The target is a nucleotidyltransferase family protein from a Chloroflexota bacterium.

Target sequence: MLAAVILAAGGSSRMGRPKQLLKFRGTSLLRRAIDTAQAVPTDQVIVVLGHAADQLLLECQPTNATVVLNDQWMEGVSTSLRGGLAAVSSEARGVFIYPADMPLVTPEALRELAHRQWVSGRPAAMTEAGGVRGVPVFITRSLFPALMIQEGDVGGAQYLRAHPESVEAVHFNDPDLVRDVDRPEDYARLLELDPDAEFA

Starting nanobody (VHH), numbered sequentially along the chain: QVQLQESGGGLVQAGGSLRLSCAASGSNFSIYNGGWYRQAPGKQRELVAAILSDGSLFYANSVKGRFTISRDNAANTVYLQMNSLKPEDTAVYYCNVLARISRGLLKIYWGQGTQVTVSS

A model of the two together, with the target as the first chain:
């Protein structure tokens, strides 16, 4: 059994509106993240919301996701990670963790992370793309206690970078895989990949 | 576990009215959001109306002014009053509830659907 924790609690102050609701190829960034997790497949999709949760709940409502409301989201990503991990089924051997603002993450990339973790026998796998190690990550249950006690802005990727002996680094040639959307210019660049964007 | 029971569907002439009900039952839950979705043959399921935890209401443009969503928290029931029905409103209507299971934990539940058929 595999789970996914989608981190979508962060504010969108640089965007002026909830970035999780922005559209790419006809689908919101949040819904794309949920669909990607389902297509791996995963047995449980968990969405962690905080900022603008009521608007984002409408986007989650037509799905089968479990939703975690994190009212401490301003205190750092560790609070969202803790909330997400606490909701993971006791039957799941591991969890994918990635933010909703990475719309180009694919089910194939997630499958590769889980596969490489299994083959290596290390407790985690971590994406390496665009010269950066980070999310998405795949974390086995053995690491949950260590992640549950982190504070502030320490997320899954930051913890794993500090513990490279526990991590299978998985290289992907396409740097777009880990492209995030944080500013309007990031979204504008994303839309260059969307054949339908000029009509919205 | 939360279970949803829809009722109130059926056959009605154009211009008529129906009231759909969705009763949620189970232990240790409360309704956070309620919603009604519909799916016509060969089409994708679409949002018709939603009622949020703060009382905010949302309607599809095609039903504004004709449909009213409401809820009775004491009865754990969500309603959809459908007036001035048109043949294009013909669909299976699904109740959907975002239920609070514990502090900060919400789960989504779907009803089995109720057929609404509007004849001309």
């Amino acid at each position: 059994m595999l789970a996914a924790v989608i981190l979508a609690a962060g504010g969108s102050s640089r965007m002026g509106r909830p970035k999780q609701l922005l559209k790419f190829r006809g689908t919101s960034l949040l819904r794309r993240a949920i669909d990607t997790a389902q297509a791996v497949p995963t047995d449980q999709v968990i969405v962690v919301l905080g900022h603008a949760a009521d608007q984002l709940l409408l986007e989650c409502q037509p799905t089968n996701a479990t939703v975690v409301l994190n009212d401490q989201w301003m205190e750092g990503v560790s609070t969202s990670l803790r909330g997400g991990l606490a909701a993971v089924s006791s039957e799941a051997r591991g969890v994918f963790i990635y933010p909703a603002d990475m719309p180009l993450v694919t089910p194939e990339a997630l499958r590769e992370l889980a596969h490489r973790q299994w083959v290596s026998g290390r407790p985690a796998a971590m994406t390496e793309a665009g010269g950066v190690r980070g999310v998405p990550v795949f974390i086995t249950r053995s690491l949950f206690p260590a992640l549950m006690i982190q504070e502030g802005d320490v997320g899954g990727a930051q913890y794993l970078r500090a513990h490279p002996e526990s991590v299978e680094a998985v290289h992907f040639n396409d740097p777009d895989l880990v492209r995030d959307v944080d500013r309007p210019e990031d979204y504008a660049r994303l839309l260059e990949l969307d054949p339908d964007a000029e009509f919205a | 576990q939360v279970q949803l029971q829809e009722s109130g569907g059926g056959l009605v002439q154009a211009g008529g009215s129906l009231r759909l009900s969705c009763a949620a039952s189970g232990s240790n839950f409360s309704i956070y959001n309620g919603g009604w979705y519909r799916q016509a043959p060969g089409k994708q399921r679409e949002l018709v109306a939603a009622i949020l935890s703060d009382g905010s209401l949302f309607y599809a443009n095609s039903v504004k002014g004709r449909f009213t969503i409401s809820r009775d928290n004491a009865a754990n029931t969500v309603y959809l009053q459908m007036n001035s029905l048109k043949p294009e409103d013909t669909a299976v209507y699904y109740c959907n509830v975002l239920a609070r299971i514990s502090r900060g934990l919400l789960k989504i539940y779907w009803g089995q659907g109720t057929q609404v058929t509007v004849s001309s």

All structures and binding effects described here come from computation, and none has been measured.

The mutant N33T+K107L ranks far worse than the starting design and yields no reliable model of the complex. Originally, N33 in CDR1 hydrogen-bonds to target Q61, and K107 in CDR3 rests against target T66. Threonine is shorter than asparagine and may fit poorly beside the glutamine, but this pair cannot separate the two effects.

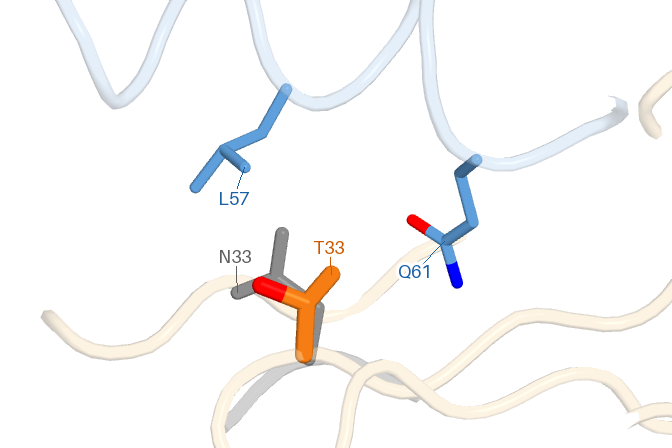
N33T beside target L57 and Q61, with the old side chain gray, the new one orange and target residues blue. Here and below, any dashes link polar atoms that lie close in one sampled model; the description keeps to bonds found in a majority of the models.

Y32N is predicted to diminish binding sharply. The CDR1 tyrosine lies against target L57 and L69, and with asparagine in its place the nanobody has no dependable docked position. A small polar amide is probably a poor replacement for a broad ring covering these leucines.

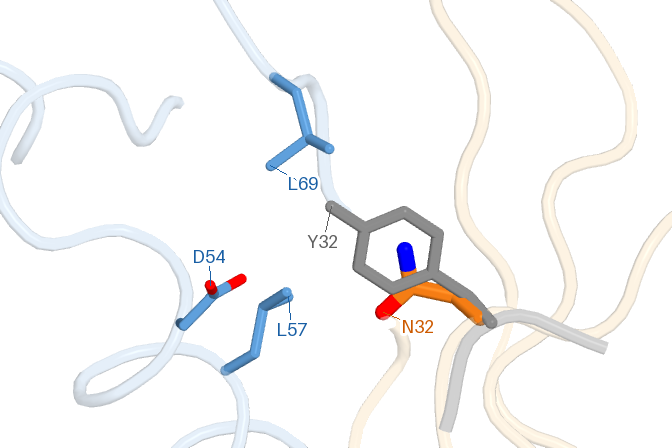
Y32N, laid onto the earlier pose, with target D54, L57 and L69.

With G34A, predicted binding is essentially unchanged. Both glycine and alanine only graze target Q61 from CDR1. The neighboring N33 loses its hydrogen bond to that glutamine, apparently at little net cost. The starting design is retained.

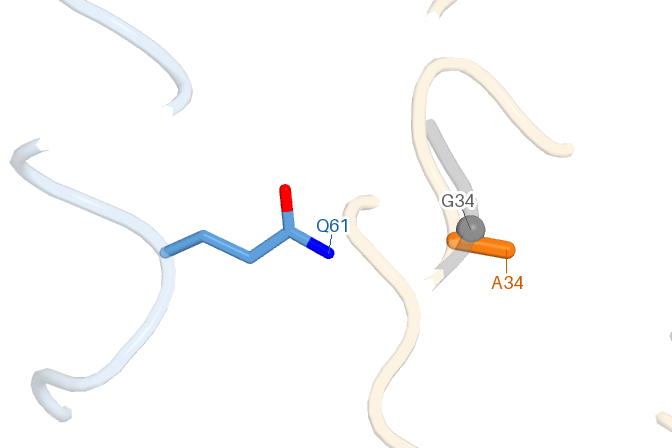
G34A near target Q61.

For Y32R+G35N+I108M, the predicted effect is strongly negative, and no convincing complex emerges. The ring at position 32 is again removed, a side chain appears where G35 skirts target Q61, and flexible methionine replaces the branched I108, which in CDR3 contacts target Q61, T63 and A65. Losing the tyrosine might suffice, but the other substitutions may contribute.

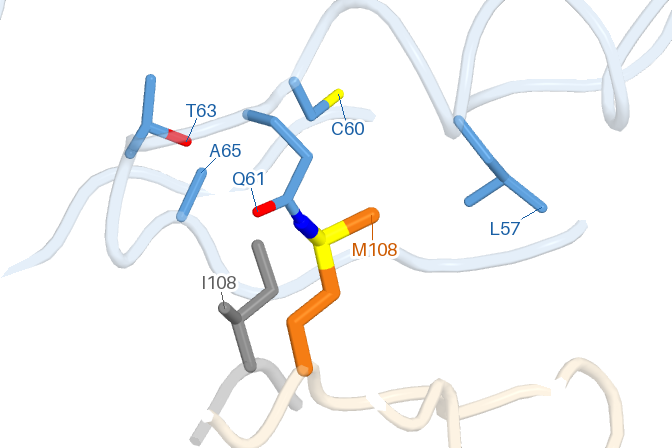
I108M among target L57, C60, Q61, T63 and A65.

N96L+G104M, in CDR3, also ranks far worse, leaving the binding geometry uncertain. N96 ordinarily hydrogen-bonds to both the side chain and the backbone of target Q61, which a leucine side chain cannot do. G104 bonds to target L69 through its backbone, a contact methionine could in principle keep. Chemistry therefore points toward N96L, although it is not tested alone.

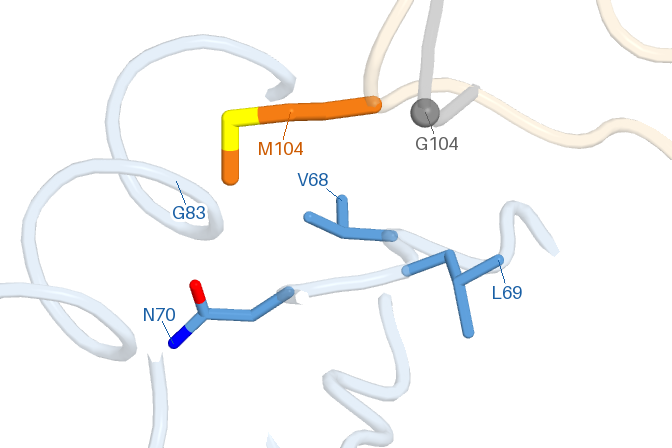
G104M with target V68, L69, N70 and G83.

K107L by itself ranks about level with the starting design, which stays in place. Leucine leans on target T66 as lysine does, so the positive charge seems dispensable. By inference, the loss with N33T+K107L comes from N33T or from the combination. Since G34A gives up the N33 hydrogen bond harmlessly, that bond alone is unlikely to be the explanation.

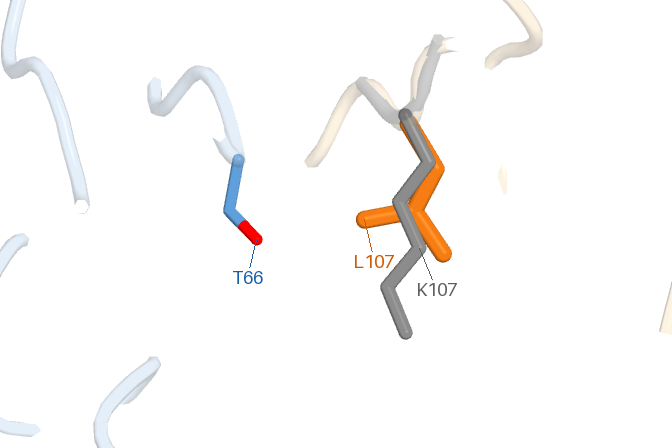
K107L against target T66.

Under N33Y+L98E+L105E, predicted binding is much weaker, with no trustworthy placement on the target. A bulky ring replaces N33 beside target Q61. In CDR3, glutamates replace L98, which contacts target L57, and L105, which brushes target T66, V67, V68 and A87. Burying charges against this largely nonpolar surface is probably costly, though the individual effects are unresolved.

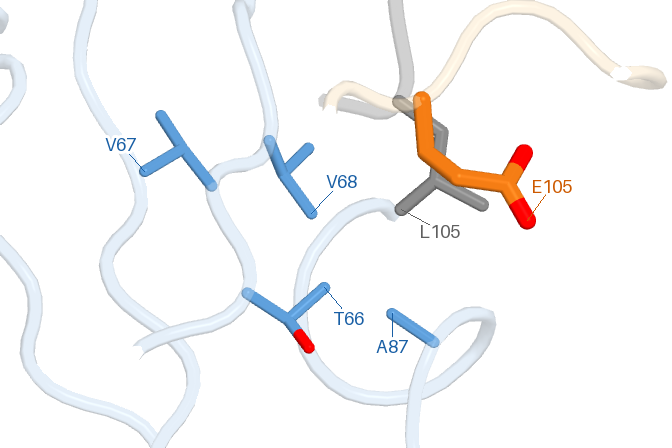
L105E, superimposed on the earlier pose, with target T66, V67, V68 and A87.

F58L+G104N is predicted to boost binding and becomes the best design so far. The new CDR2 leucine touches the target's own L58, as the phenylalanine did, while N104 keeps the backbone hydrogen bond to target L69. The gains appear elsewhere: binder Y32 now hydrogen-bonds to target D54, and binder L105 settles against target T66. A small adjustment of the whole interface may be responsible, and neither substitution can be credited separately.

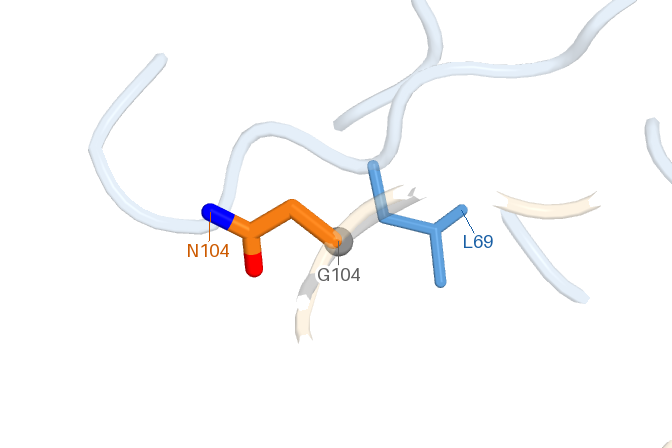
G104N next to target L69.

L98Y+K107S ranks worse than this new design. The tyrosine keeps contact with target L57, reaches target C60 and V67, and hydrogen-bonds to the C60 backbone, whereas the serine lacks a steady partner. Binder S53 also gains a bond to target D54. However, N33 loses its bond to target Q61, N96 loses its bond to that residue's backbone, and framework Y37 shifts from target P62 to Q61. The larger ring may win its contacts by displacing more useful ones.

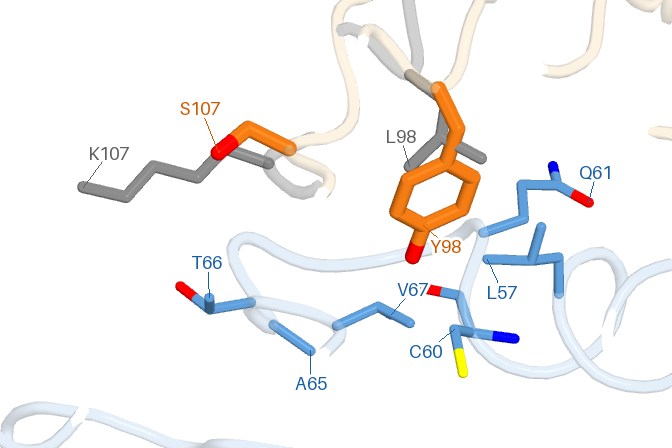
L98Y and K107S with target L57, C60, Q61, A65, T66 and V67.

The predicted effect of N33V+N96T+I108Q is severely negative, and the complex cannot be modelled with confidence. All three positions meet target Q61. Valine cannot hydrogen-bond through its side chain, threonine has less reach than N96, and glutamine puts a polar group where I108 now fits against target C60, Q61 and T63. Any of these could disrupt recognition of the glutamine.

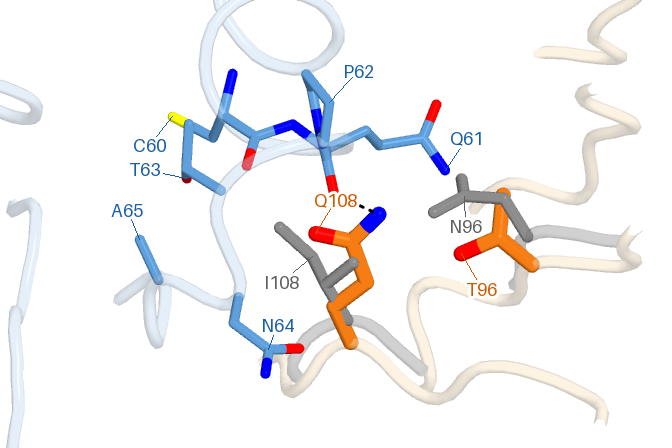
I108Q and N96T around target C60, Q61, P62, T63, N64 and A65.

Y32L+L105N+I108V ranks far below the best design so far and has no well-defined docking. Leucine lacks the hydroxyl that Y32 offers target D54, asparagine makes the contact with target T66 polar, and valine shortens the side chain facing target C60, Q61 and T63. Staying hydrophobic at positions 32 and 108 does not protect this combination.

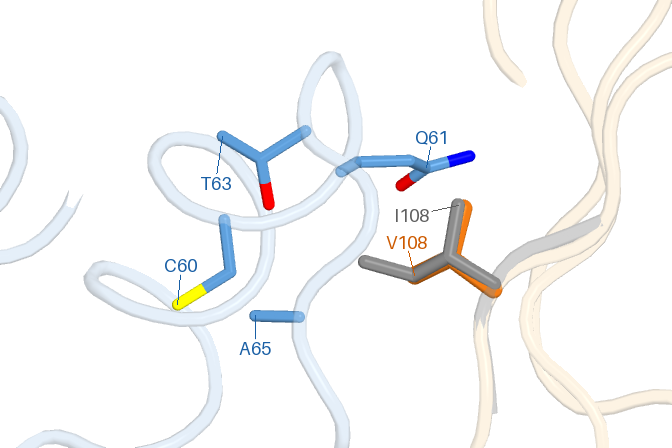
I108V, placed on the earlier pose, with target C60, Q61, T63 and A65.

With G34A+L98V+N104R, predicted binding is stronger, and all three substitutions are carried forward. R104 preserves the backbone bond to target L69 while adding a salt bridge to target D71 and a hydrogen bond to target Q72, a natural match for a long, positive side chain. The compact V98 touches target Q61 as well as L57, and A34 remains marginal. Because G34A alone was neutral earlier, the other two are the likelier sources of the gain.

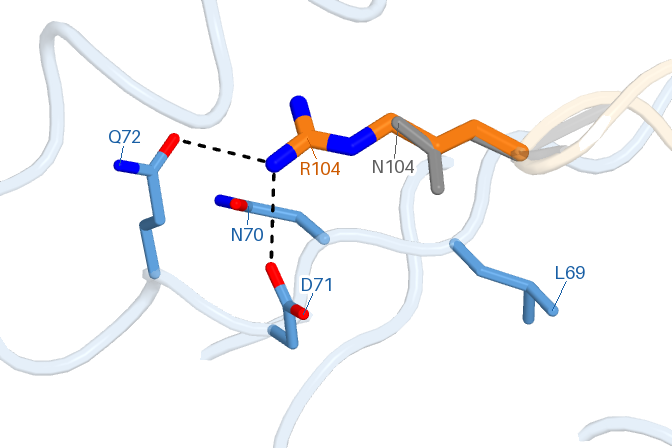
N104R with target L69, N70, D71 and Q72.

L52I+L106F+K107R is predicted to diminish binding. I52 in CDR2 still meets target L58, R107 picks up target T66, and binder R104 gains contact with target L69. In CDR3, F106 retains the backbone bond to target V67 and touches target L57 and L69, but loses the packing that leucine makes against V67. A flat ring may fit this aliphatic patch less well, although L106F is not isolated.

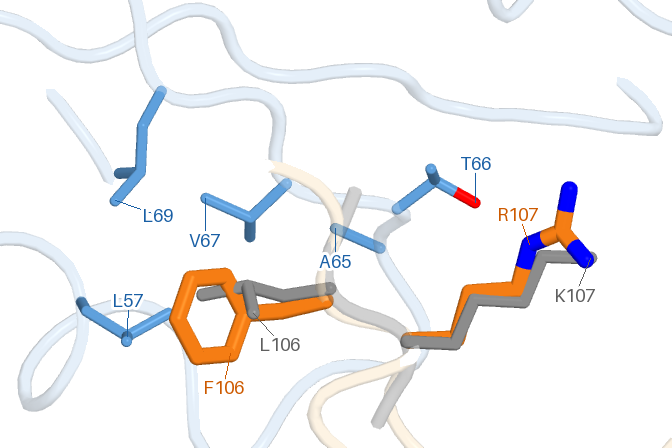
L106F and K107R with target L57, A65, T66, V67 and L69.

I101F leaves the ranking about where it was and is not kept. Neither side chain at this CDR3 position makes a lasting contact with the target, so the ring presumably has nothing to add.

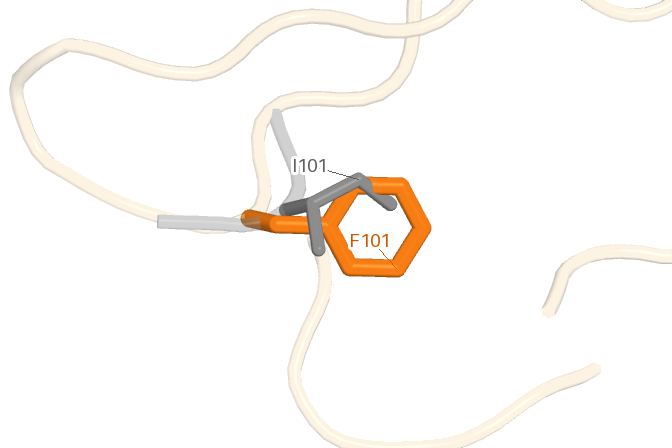
I101F, with no target residue close enough to be drawn.

N96D+L106P ranks much worse, and no credible bound arrangement is found. Aspartate resembles N96 in shape, but adds charge and cannot donate a side-chain hydrogen bond to target Q61. Proline has no backbone NH, which threatens the pairing with target V67, and cannot span target L57, V67 and L69 as leucine does. Either change could account for the loss.

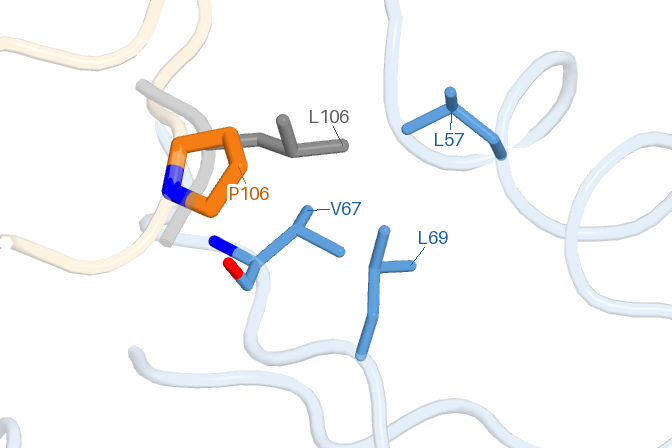
L106P, overlaid on the earlier pose, with target L57, V67 and L69.

For I108L, the predicted effect is strongly negative, although only the branching of the side chain changes. Leucine keeps target C60 but trades Q61 and T63 for V67. Farther away, binder Y37 leaves target P62, binder L52 leaves target L58, and the salt bridge from binder R103 to target D71 disappears. Such scattered losses suggest that the shape of isoleucine helps seat the entire nanobody.

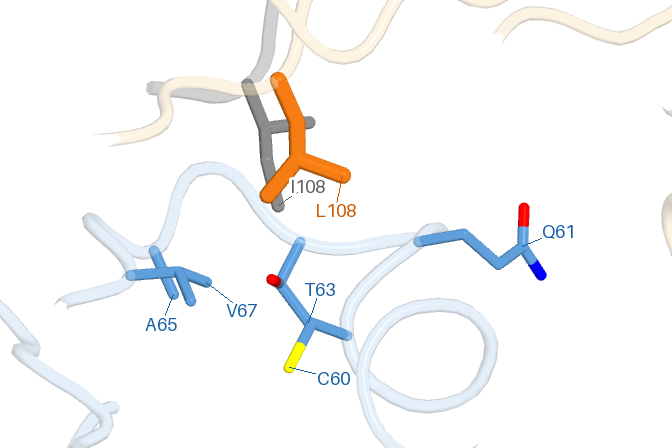
I108L among target C60, Q61, T63, A65 and V67.

L52Y+R100G+R103F gives far weaker predicted binding and no reliable complex. Tyrosine adds bulk where L52 meets target L58, glycine may loosen CDR3 where R100 just reaches target L69, and phenylalanine cannot replace the salt bridge from R103 to target D71. Their separate contributions are unknown.

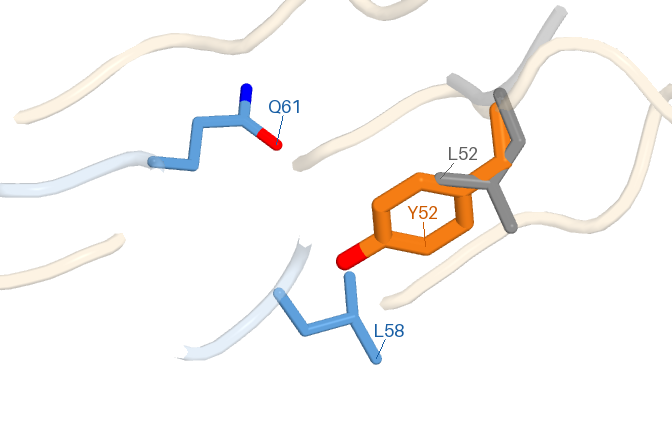
L52Y near target L58 and Q61.

S53N ranks better and is adopted. The CDR2 serine only skims target D54, and the asparagine has no persistent target contact, so the contacts do not explain the improvement.

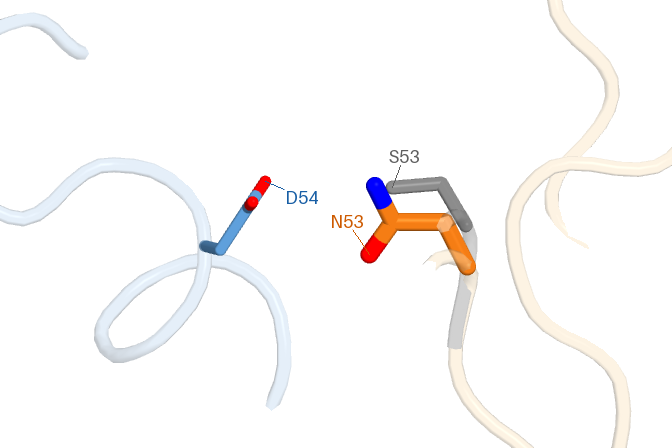
S53N near target D54.

The best design overall carries G34A+S53N+F58L+L98V+G104R. It ranks far better than the starting nanobody, and its interface is predicted with confidence.

Final sequence: QVQLQESGGGLVQAGGSLRLSCAASGSNFSIYNAGWYRQAPGKQRELVAAILNDGSLLYANSVKGRFTISRDNAANTVYLQMNSLKPEDTAVYYCNVVARISRRLLKIYWGQGTQVTVSS

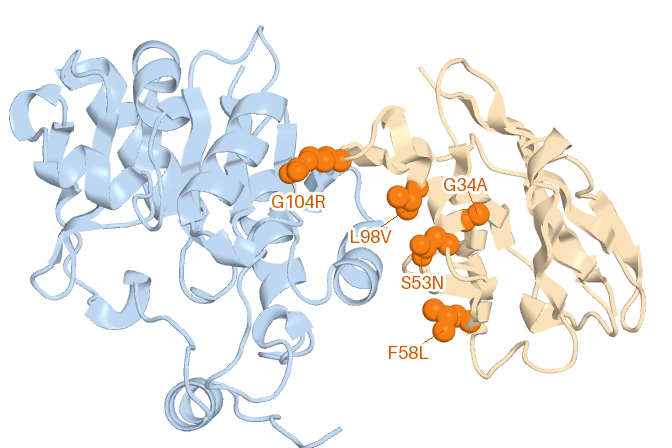
The final complex, with the target pale blue, the binder pale orange and side chains that differ from the start as orange spheres.

The predictions favor a binder that covers the target's hydrophobic patch at L57, V67 and L69 while surrounding target Q61. Binder Y32 supplies a ring against target L57 and a hydroxyl for target D54. Binder L106 spans the patch and pairs its backbone with target V67. Around target Q61, the favored set is asparagine at binder positions 33 and 96, a compact aliphatic residue at 98, and specifically isoleucine at 108. Of these, Y32 and I108 have the direct support of single substitutions.

At the edges, binder position 104 pairs its backbone with target L69, and arginine there reaches the acidic target D71. Binder L52 and L58 cover target L58, while framework Y37 and W110 meet target P62, with W110 also hydrogen-bonding to target N64 and the T63 backbone. Asparagine is favored at binder position 53 for unclear reasons, and positions 34, 101 and 107 tolerate the single changes tried.

The predictions argue against removing the ring at binder position 32 or reshaping the side chain at 108, even to an isomer. More tentatively, because the evidence comes from combined substitutions, they disfavor replacing N33 or N96, placing aromatic bulk or charge at 98, making 105 polar, and putting phenylalanine or proline at 106.